Designing a minibinder against a Clostridiales histidine phosphatase

The starting design was a helical minibinder of 64 residues, and its target was a histidine phosphatase family protein from a Clostridiales bacterium.

Target sequence: MDLVTMMKIYVMRHGTTVWNEKGITQGRTNNRLSKGGKALTEQCAKEFADKNIDIIFCSPLMRTVQTANIINKFHNVKIQKDDRLVEIDQGIFTGKKRSQLSAKELALKNSRSKDCKMESYQSVYNRIKDFLSWLKKQNYKSVLIVTHNCCASFLSNIINNLPVDFKNLDYLRNFDNAQIKCFEI

Starting design: GLSPEEMDQILEAKRFAERKAAKSPKLARMYRRTERLLKRPGDPEAQEALMKLAKEILEHVDDG

Structure prediction before any mutation:
Amino acid sequence: MDLVTMMKIYVMRHGTTVWNEKGITQGRTNNRLSKGGKALTEQCAKEFADKNIDIIFCSPLMRTVQTANIINKFHNVKIQKDDRLVEIDQGIFTGKKRSQLSAKELALKNSRSKDCKMESYQSVYNRIKDFLSWLKKQNYKSVLIVTHNCCASFLSNIINNLPVDFKNLDYLRNFDNAQIKCFEI
Amino acid sequence: GLSPEEMDQILEAKRFAERKAAKSPKLARMYRRTERLLKRPGDPEAQEALMKLAKEILEHVDDG
Repeated sequence: MDLVTMMKIYVMRHGTTVWNEKGITQGRTNNRLSKGGKALTEQCAKEFADKNIDIIFCSPLMRTVQTANIINKFHNVKIQKDDRLVEIDQGIFTGKKRSQLSAKELALKNSRSKDCKMESYQSVYNRIKDFLSWLKKQNYKSVLIVTHNCCASFLSNIINNLPVDFKNLDYLRNFDNAQIKCFEI
Repeated sequence: GLSPEEMDQILEAKRFAERKAAKSPKLARMYRRTERLLKRPGDPEAQEALMKLAKEILEHVDDG
């Protein structure tokens, strides 16, 4: 019988981007942190400086890479990109300001309509679960995962064994920009 | 009147605004206004205001 090695997992959502500030749906666009987002992330990095981590995993998108680099100023560990951590694809709504969507368009976006080329919540759930299954097989004692609101929320939910609820905004989106939450397996 | 889908959207927006109210005075005001309007669900002006307000609240859902 193999004992599950205890692992401390820090989950972080990237710092604020200009599109976050403007209410523009980002999806997989390669946006960078805003000036305020960098400052917020630097403050969080100082508060996180005394934590021990062996490695940082991050999404390949620039906003998460920049966030990881800022955190890593105080840790100097390996940063490893993982495609399973990329944000949910928003399809045709990418680049659209949410305040300018009609009620019909917002309903299509919320339902993840297939005709709008959006990634389903089930797809995100599956790749995040796969990432966690892979991570549990590694010998790290403590890791930081830098990702996006949806992915971070699903990491938290799966680690906490919460029932799947793709109709609940708190299930789908429960991280603030630059927020770090700590979990153990 | 409001369809079941429209009512669901209004109620989800209300829950979101309530949860964020401590950190956002704007969302706190929107939450309170939604509650006031829900006391007049058969009033066409209140129905229209509820849909507009729900949309405004949901634009604050940070999905990136």

All structures and outcomes described here were computed from a structural model, and none was verified by measurement.

The binder met the target through its first helix, third helix and C-terminal tail. In the first helix, Glu12 and Phe16 lay against target Leu169, Arg19 formed a salt bridge with target Asp170, and Lys20 and Lys23 paired with target Asp176. The third helix ran past target Arg98, Ser99, Ser102 and Leu106. In the tail, Asp62 paired with target Arg13, Asp63 paired with target Arg98 and Lys109, and the backbone of Gly64 hydrogen-bonded to target His14.

1. Relative to the starting design, Lys55Arg, Glu59Lys and Gly64Asp together made the predicted interaction stronger. Arg55 packed on target Ala103, and Lys59 took over the hydrogen bond that Lys55 had made to the backbone of target Leu101. Asp64 added salt bridges to target Arg13 and Arg63 and side-chain hydrogen bonds to target His14 and His148. Such a basic pocket suits a carboxylate, even with target Glu87 nearby, but the credit belonged to the whole set. This variant became the running best.

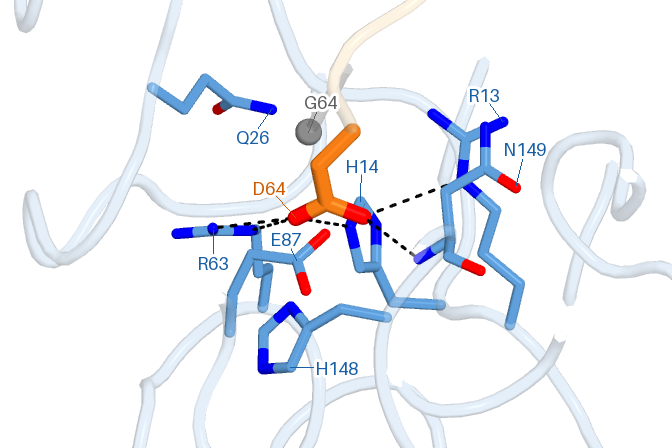
Gly64Asp near target Arg13, His14, Arg63 and His148, with the old side chain gray, the new one orange and target residues blue. These views use one predicted model apiece and draw its polar contacts as dashes; the discussion ignores those that don't recur across predictions.

2. After Asp62Ser, the modelled interface was plausibly less stable. Serine kept the backbone hydrogen bond to target Asn149, but the salt bridge to target Arg13 became a plain hydrogen bond. In this arrangement of the tail, losing the charge pairing was the likely cost. Asp62 stayed.

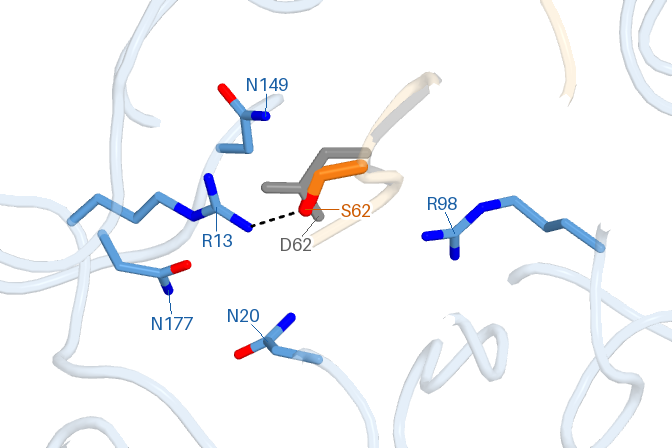
Asp62Ser with target Arg13, Asn20 and Asn149.

3. Phe16Asp gave what was predicted to be a much worse binder. Phenylalanine had packed on target Leu169, and the variant could not be placed on the target with confidence. This version of the binder may have depended on that nonpolar contact, although there were no reliable new contacts to test the idea. The substitution was dropped.

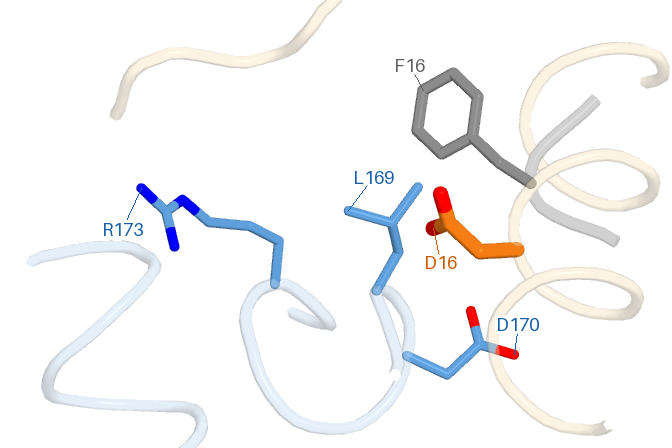
Phe16Asp, overlaid on the earlier pose, with target Leu169, Asp170 and Arg173.

4. With Leu58Phe, predicted binding stayed about where it was. Leucine had only grazed target Leu106, Asn110 and Leu169, whereas the larger ring packed on both of those leucines. Meanwhile, binder Asp64 lost a backbone hydrogen bond to target Gln26, which may have offset the gain. The running best kept Leu58.

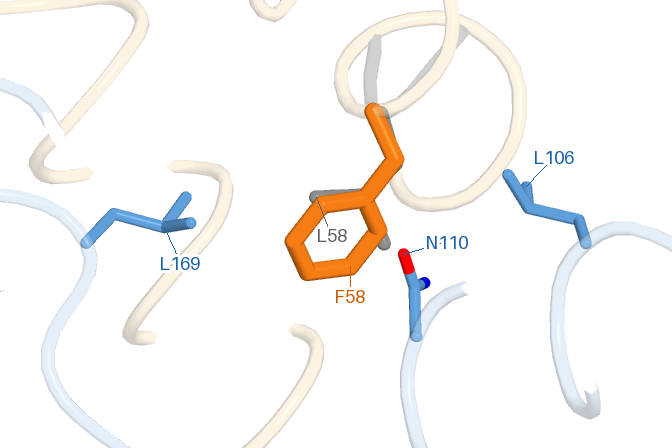
Leu58Phe with target Leu106, Asn110 and Leu169.

5. According to the model, Lys59Asp, Asp63Trp and Asp64Tyr probably lowered affinity sharply. No dependable pose emerged. The tail aspartates had paired with target Arg13, Arg63, Arg98 and Lys109, and bulky neutral rings cannot form salt bridges. That was a plausible cause, but the charge reversal at binder position 59, beside target Ser99, could also have contributed. None was kept.

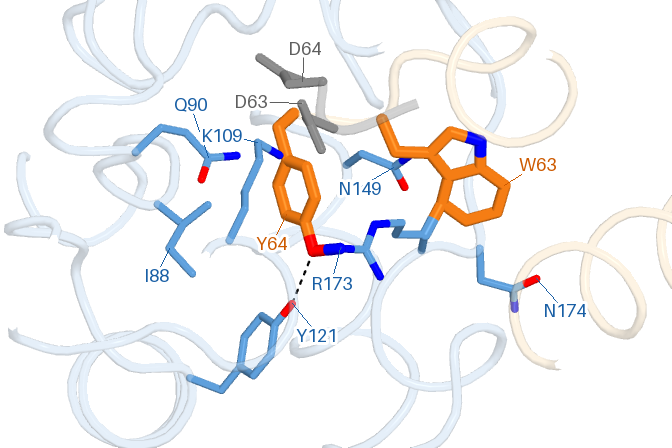
Asp64Tyr and Asp63Trp with target Gln90, Lys109, Asn149 and Arg173.

6. Within the binder, Glu12Gln, Lys59Gln and Asp62Gln decreased the expected affinity. Gln12 hydrogen-bonded to the backbone of target Lys167 instead of Leu169, and Gln59 to that of target Ser99 instead of Leu101. Gln62 still reached target Arg13, but without a salt bridge. This echoed the second variant, though the loss could not be assigned to one position. The set was discarded.

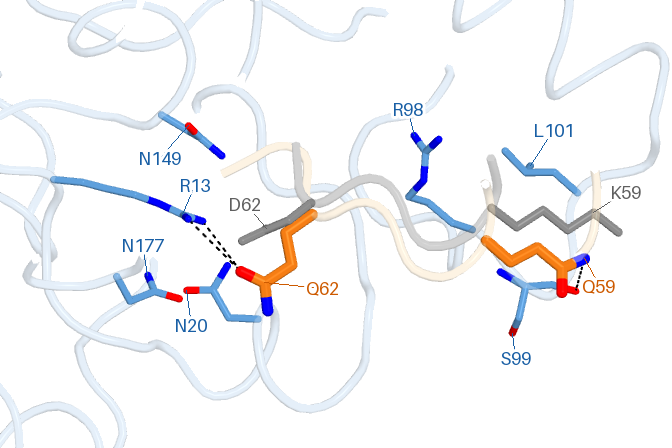
Asp62Gln and Lys59Gln with target Arg13, Ser99, Leu101 and Asn149.

7. Relative to the running best, Asp64Asn made the predicted interaction weaker. Asparagine is close to aspartate in shape but uncharged. It gave up the salt bridges to target Arg13 and Arg63 and turned toward target Ile24, Thr25 and Gln26. Its new hydrogen bonds apparently did not make up the difference in this design, so Asp64 remained.

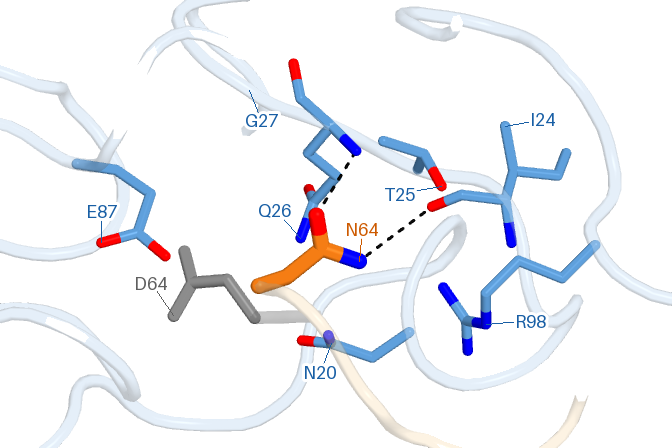
Asp64Asn with target Ile24, Thr25, Gln26 and Glu87.

8. The computed interface after Phe16Glu, Leu58Met and Asp63Ala was plausibly far less stable. The variant removed both the ring lying on target Leu169 and the carboxylate pairing with target Arg98 and Lys109, while the leucine it replaced had made little contact. Its placement was too uncertain to show which loss mattered, and nothing was carried forward.

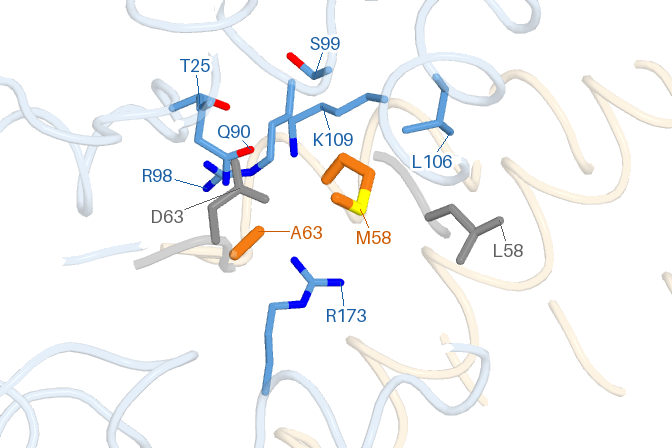
Asp63Ala and Leu58Met with target Thr25, Arg98, Leu106 and Lys109.

9. Gln9Met yielded a probably better binder in the model. Glutamine had made no lasting contact, whereas methionine packed on target Ala103 and Leu106, a nonpolar patch suited to its flexible, hydrophobic side chain. Binder Glu5 also settled on target Ala103 and Lys104, and binder Glu12 gained a salt bridge to target Arg98. Some contacts were lost, including the packing of Glu12 on target Leu169, but the new anchor seemed to outweigh them. This became the running best.

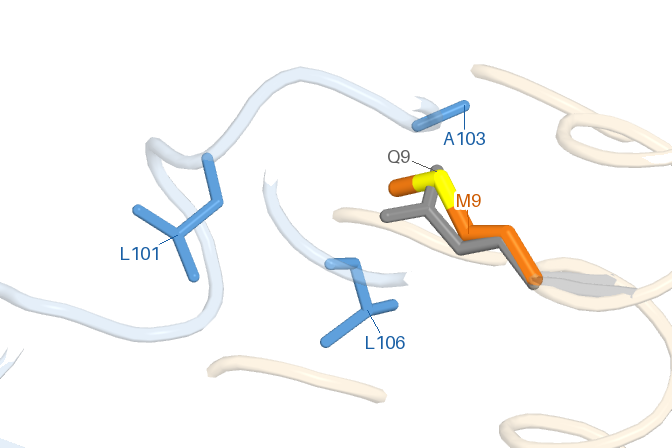
Gln9Met with target Leu101, Ala103 and Leu106, the old binder overlaid on the new pose.

10. With Glu12Arg, predicted binding got worse. Glutamate had by now formed salt bridges with target Arg98 and Arg173, which would be expected to repel another arginine. Arg12 instead contacted target Asn110 and Lys167, the binder shifted, and its Glu5 and Met9 left target Ala103. Glu12 was retained.

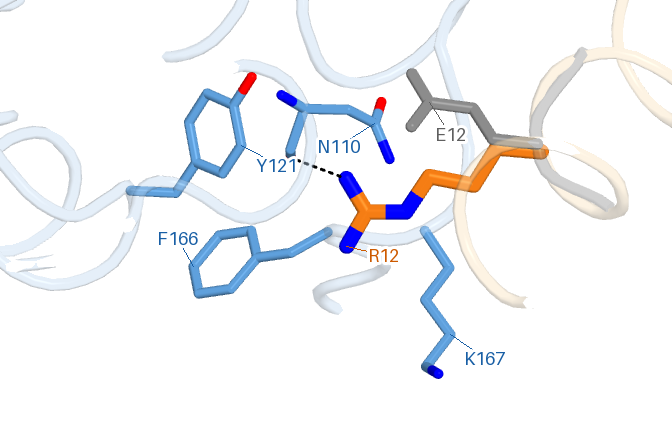
Glu12Arg with target Asn110, Phe166 and Lys167, the old binder overlaid on the new pose.

11. In the model, Arg55Lys, Lys59Glu and Asp64Gly probably left affinity about the same. These substitutions undid the first variant. Lys55 lost the arginine's hydrogen bonds to the backbone of target Ser99 and Leu101, Glu59 still packed on target Ser99, and Gly64 kept only a backbone hydrogen bond to target His14. The contacts did not explain why this cost so little; perhaps Met9 had made the binder less reliant on them. The running best was unchanged.

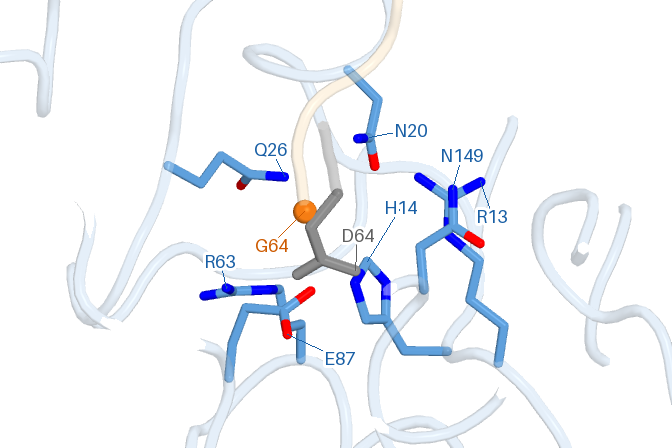
Asp64Gly with target Arg13, His14, Arg63 and Glu87.

12. In the binder that now carried Met9, Leu58Phe increased the predicted affinity. Leucine had come to lie on target Arg98 and Ser99, and phenylalanine kept both contacts while also reaching target Leu106. The same substitution had been neutral earlier, so the benefit of the ring probably depended on how the helix sat. Phe58 joined the running best.

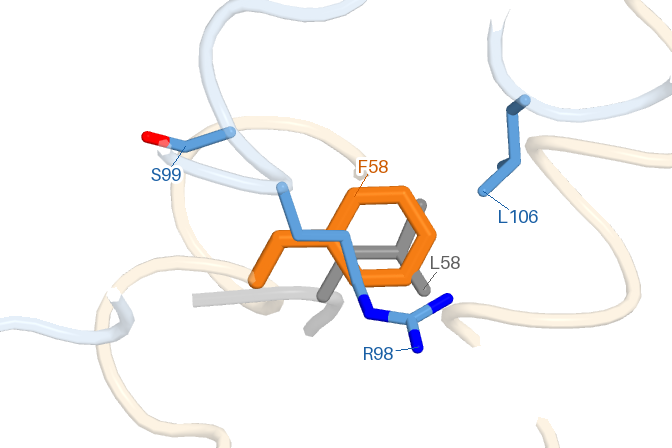
Leu58Phe with target Arg98, Ser99 and Leu106.

13. Relative to the running best, Lys20Val, Phe58Tyr and Asp62Glu made the computed interaction much weaker. Valine lost the salt bridge to target Asp176, and tyrosine moved from target Arg98 and Ser99 toward Asn110 and Leu169. Glu62 gained a salt bridge to target Arg13, but the pose changed and binder Glu5 and Glu6 came off target Ala103. The new charge pair apparently could not compensate, and the set was dropped.

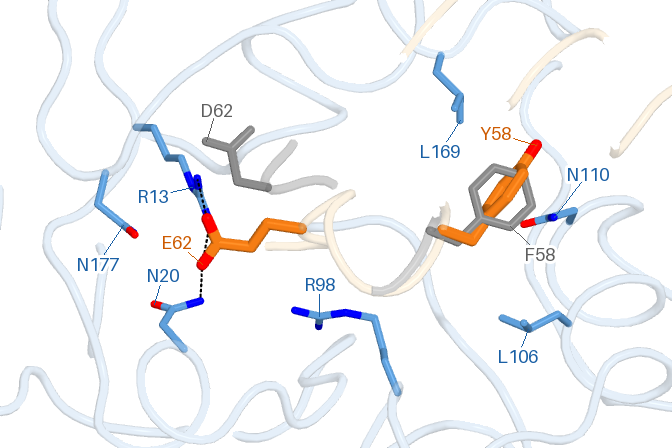
Asp62Glu and Phe58Tyr with target Arg13, Asn20, Leu106 and Leu169, the old binder overlaid on the new pose.

14. After Glu12Pro, Arg15Leu and Asp63Trp, the modelled interface was plausibly much less stable. Pro12 packed on target Leu169 but lost the salt bridge to target Arg98, and proline also tends to disrupt helices. Position 15 made little contact either way. Trp63 packed among target Arg98, Lys109, Leu169 and Arg173 at the expense of a salt bridge to Arg173. The binder moved, with Glu5 and Glu6 again leaving target Ala103, and the variant was set aside.

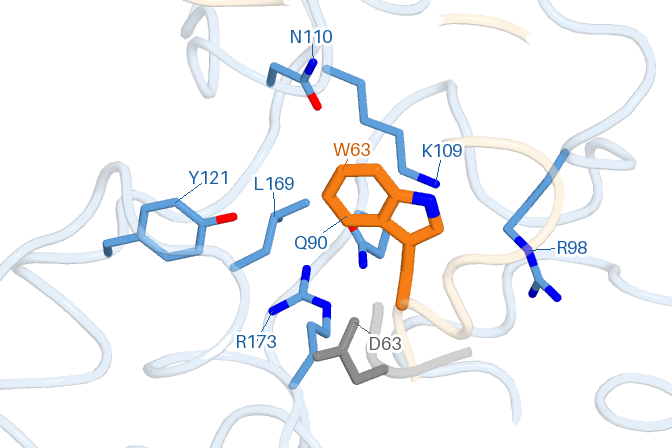
Asp63Trp with target Arg98, Lys109, Leu169 and Arg173, the old binder overlaid on the new pose.

15. Phe16Gln was predicted to give a far poorer binder. Phenylalanine had packed on target Arg98 and Leu169, while glutamine touched only Leu169, and binder Glu5 and Glu6 lost their hold on target Ala103. A neutral amide may have surrendered the ring's packing without offering the arginine a strong partner in return. Phe16 stayed.

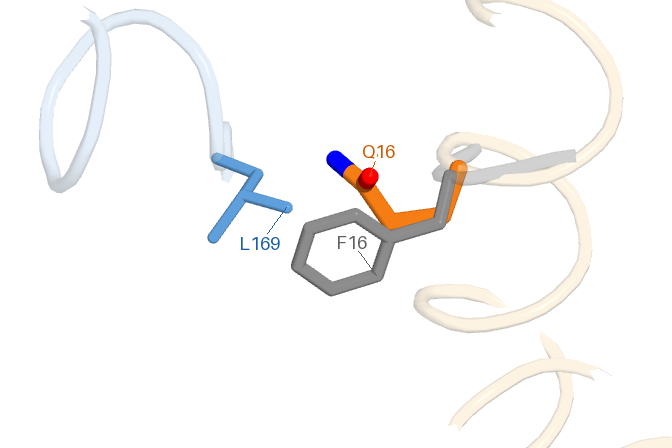
Phe16Gln with target Leu169, the old binder overlaid on the new pose.

16. With Glu12Met, Asp62Phe and Asp63Glu, expected binding got much worse. Met12 packed on target Lys167 and Leu169 in place of polar contacts with Arg98 and Asn110. Phe62 only brushed the target, although Glu63 formed salt bridges with target Arg98 and Lys109. The pose shifted as it had with Arg12 and Pro12, suggesting that Glu12 helped seat the first helix. None was adopted.

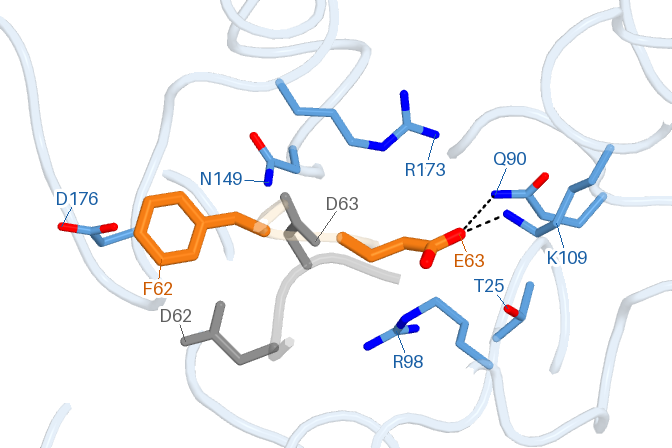
Asp63Glu and Asp62Phe with target Arg98, Lys109, Asn149 and Arg173.

17. According to the model, Phe16Asp, Arg19Leu and Asp62Ser probably raised affinity greatly. Asp16 formed salt bridges with target Arg98 and Arg173, while binder Glu12 and Arg15 packed on target Leu169, which the ring had covered. Leu19 exchanged a salt bridge with target Asp170 for packing on Asn174. Ser62 hydrogen-bonded to target Asn20 and packed on Gly23.

Phe16Asp and Asp62Ser had each done poorly alone in an earlier binder. Since then, Met9 and Phe58 had arrived, and Asp62 had already lost its salt bridge to target Arg13. Those differences, or the accompanying Leu19, may explain the reversal, but no variant separated them. All three were kept.

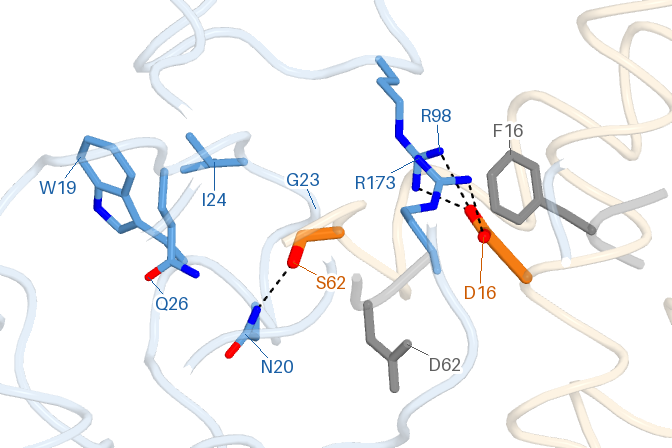
Asp62Ser and Phe16Asp with target Asn20, Gly23, Arg98 and Arg173.

That last variant was the best overall, with a confidently modelled interface and predicted binding far better than at the start. It carried Gln9Met, Phe16Asp, Arg19Leu, Lys55Arg, Leu58Phe, Glu59Lys, Asp62Ser and Gly64Asp.

Final design: GLSPEEMDMILEAKRDAELKAAKSPKLARMYRRTERLLKRPGDPEAQEALMKLAREIFKHVSDD

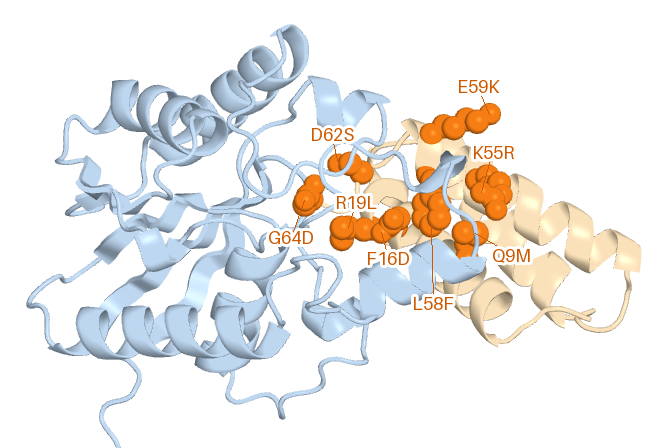
The final complex, with the target pale blue, the binder pale orange and the side chains that differ from the start as orange spheres.

For this target, the predictions favored hydrophobic packing next to a cluster of acidic side chains. Methionine at binder position 9 and phenylalanine at 58 covered target Leu106, with Met9, Glu5 and Glu6 resting on target Ala103. Binder Glu12 and Asp16 paired with target Arg98 and Arg173, though aspartate at 16 was favored only in the final combination, with Leu19 and Ser62. Binder Arg15 and Lys20 supplied positive partners for target Asp170 and Asp176.

In the tail, the predictions favored aspartate at 63, which finished paired with target Lys109. Aspartate at 64 was preferred to asparagine, but its role depended on context: glycine was tolerated in one combination, and the final Asp64 lay by target Gln26, Gly27 and Gln90 rather than Arg13. The predictions argued against arginine at 12, glutamine at 16, combinations that put bulky aromatics in the tail, and changes that pulled the start of the first helix off target Ala103.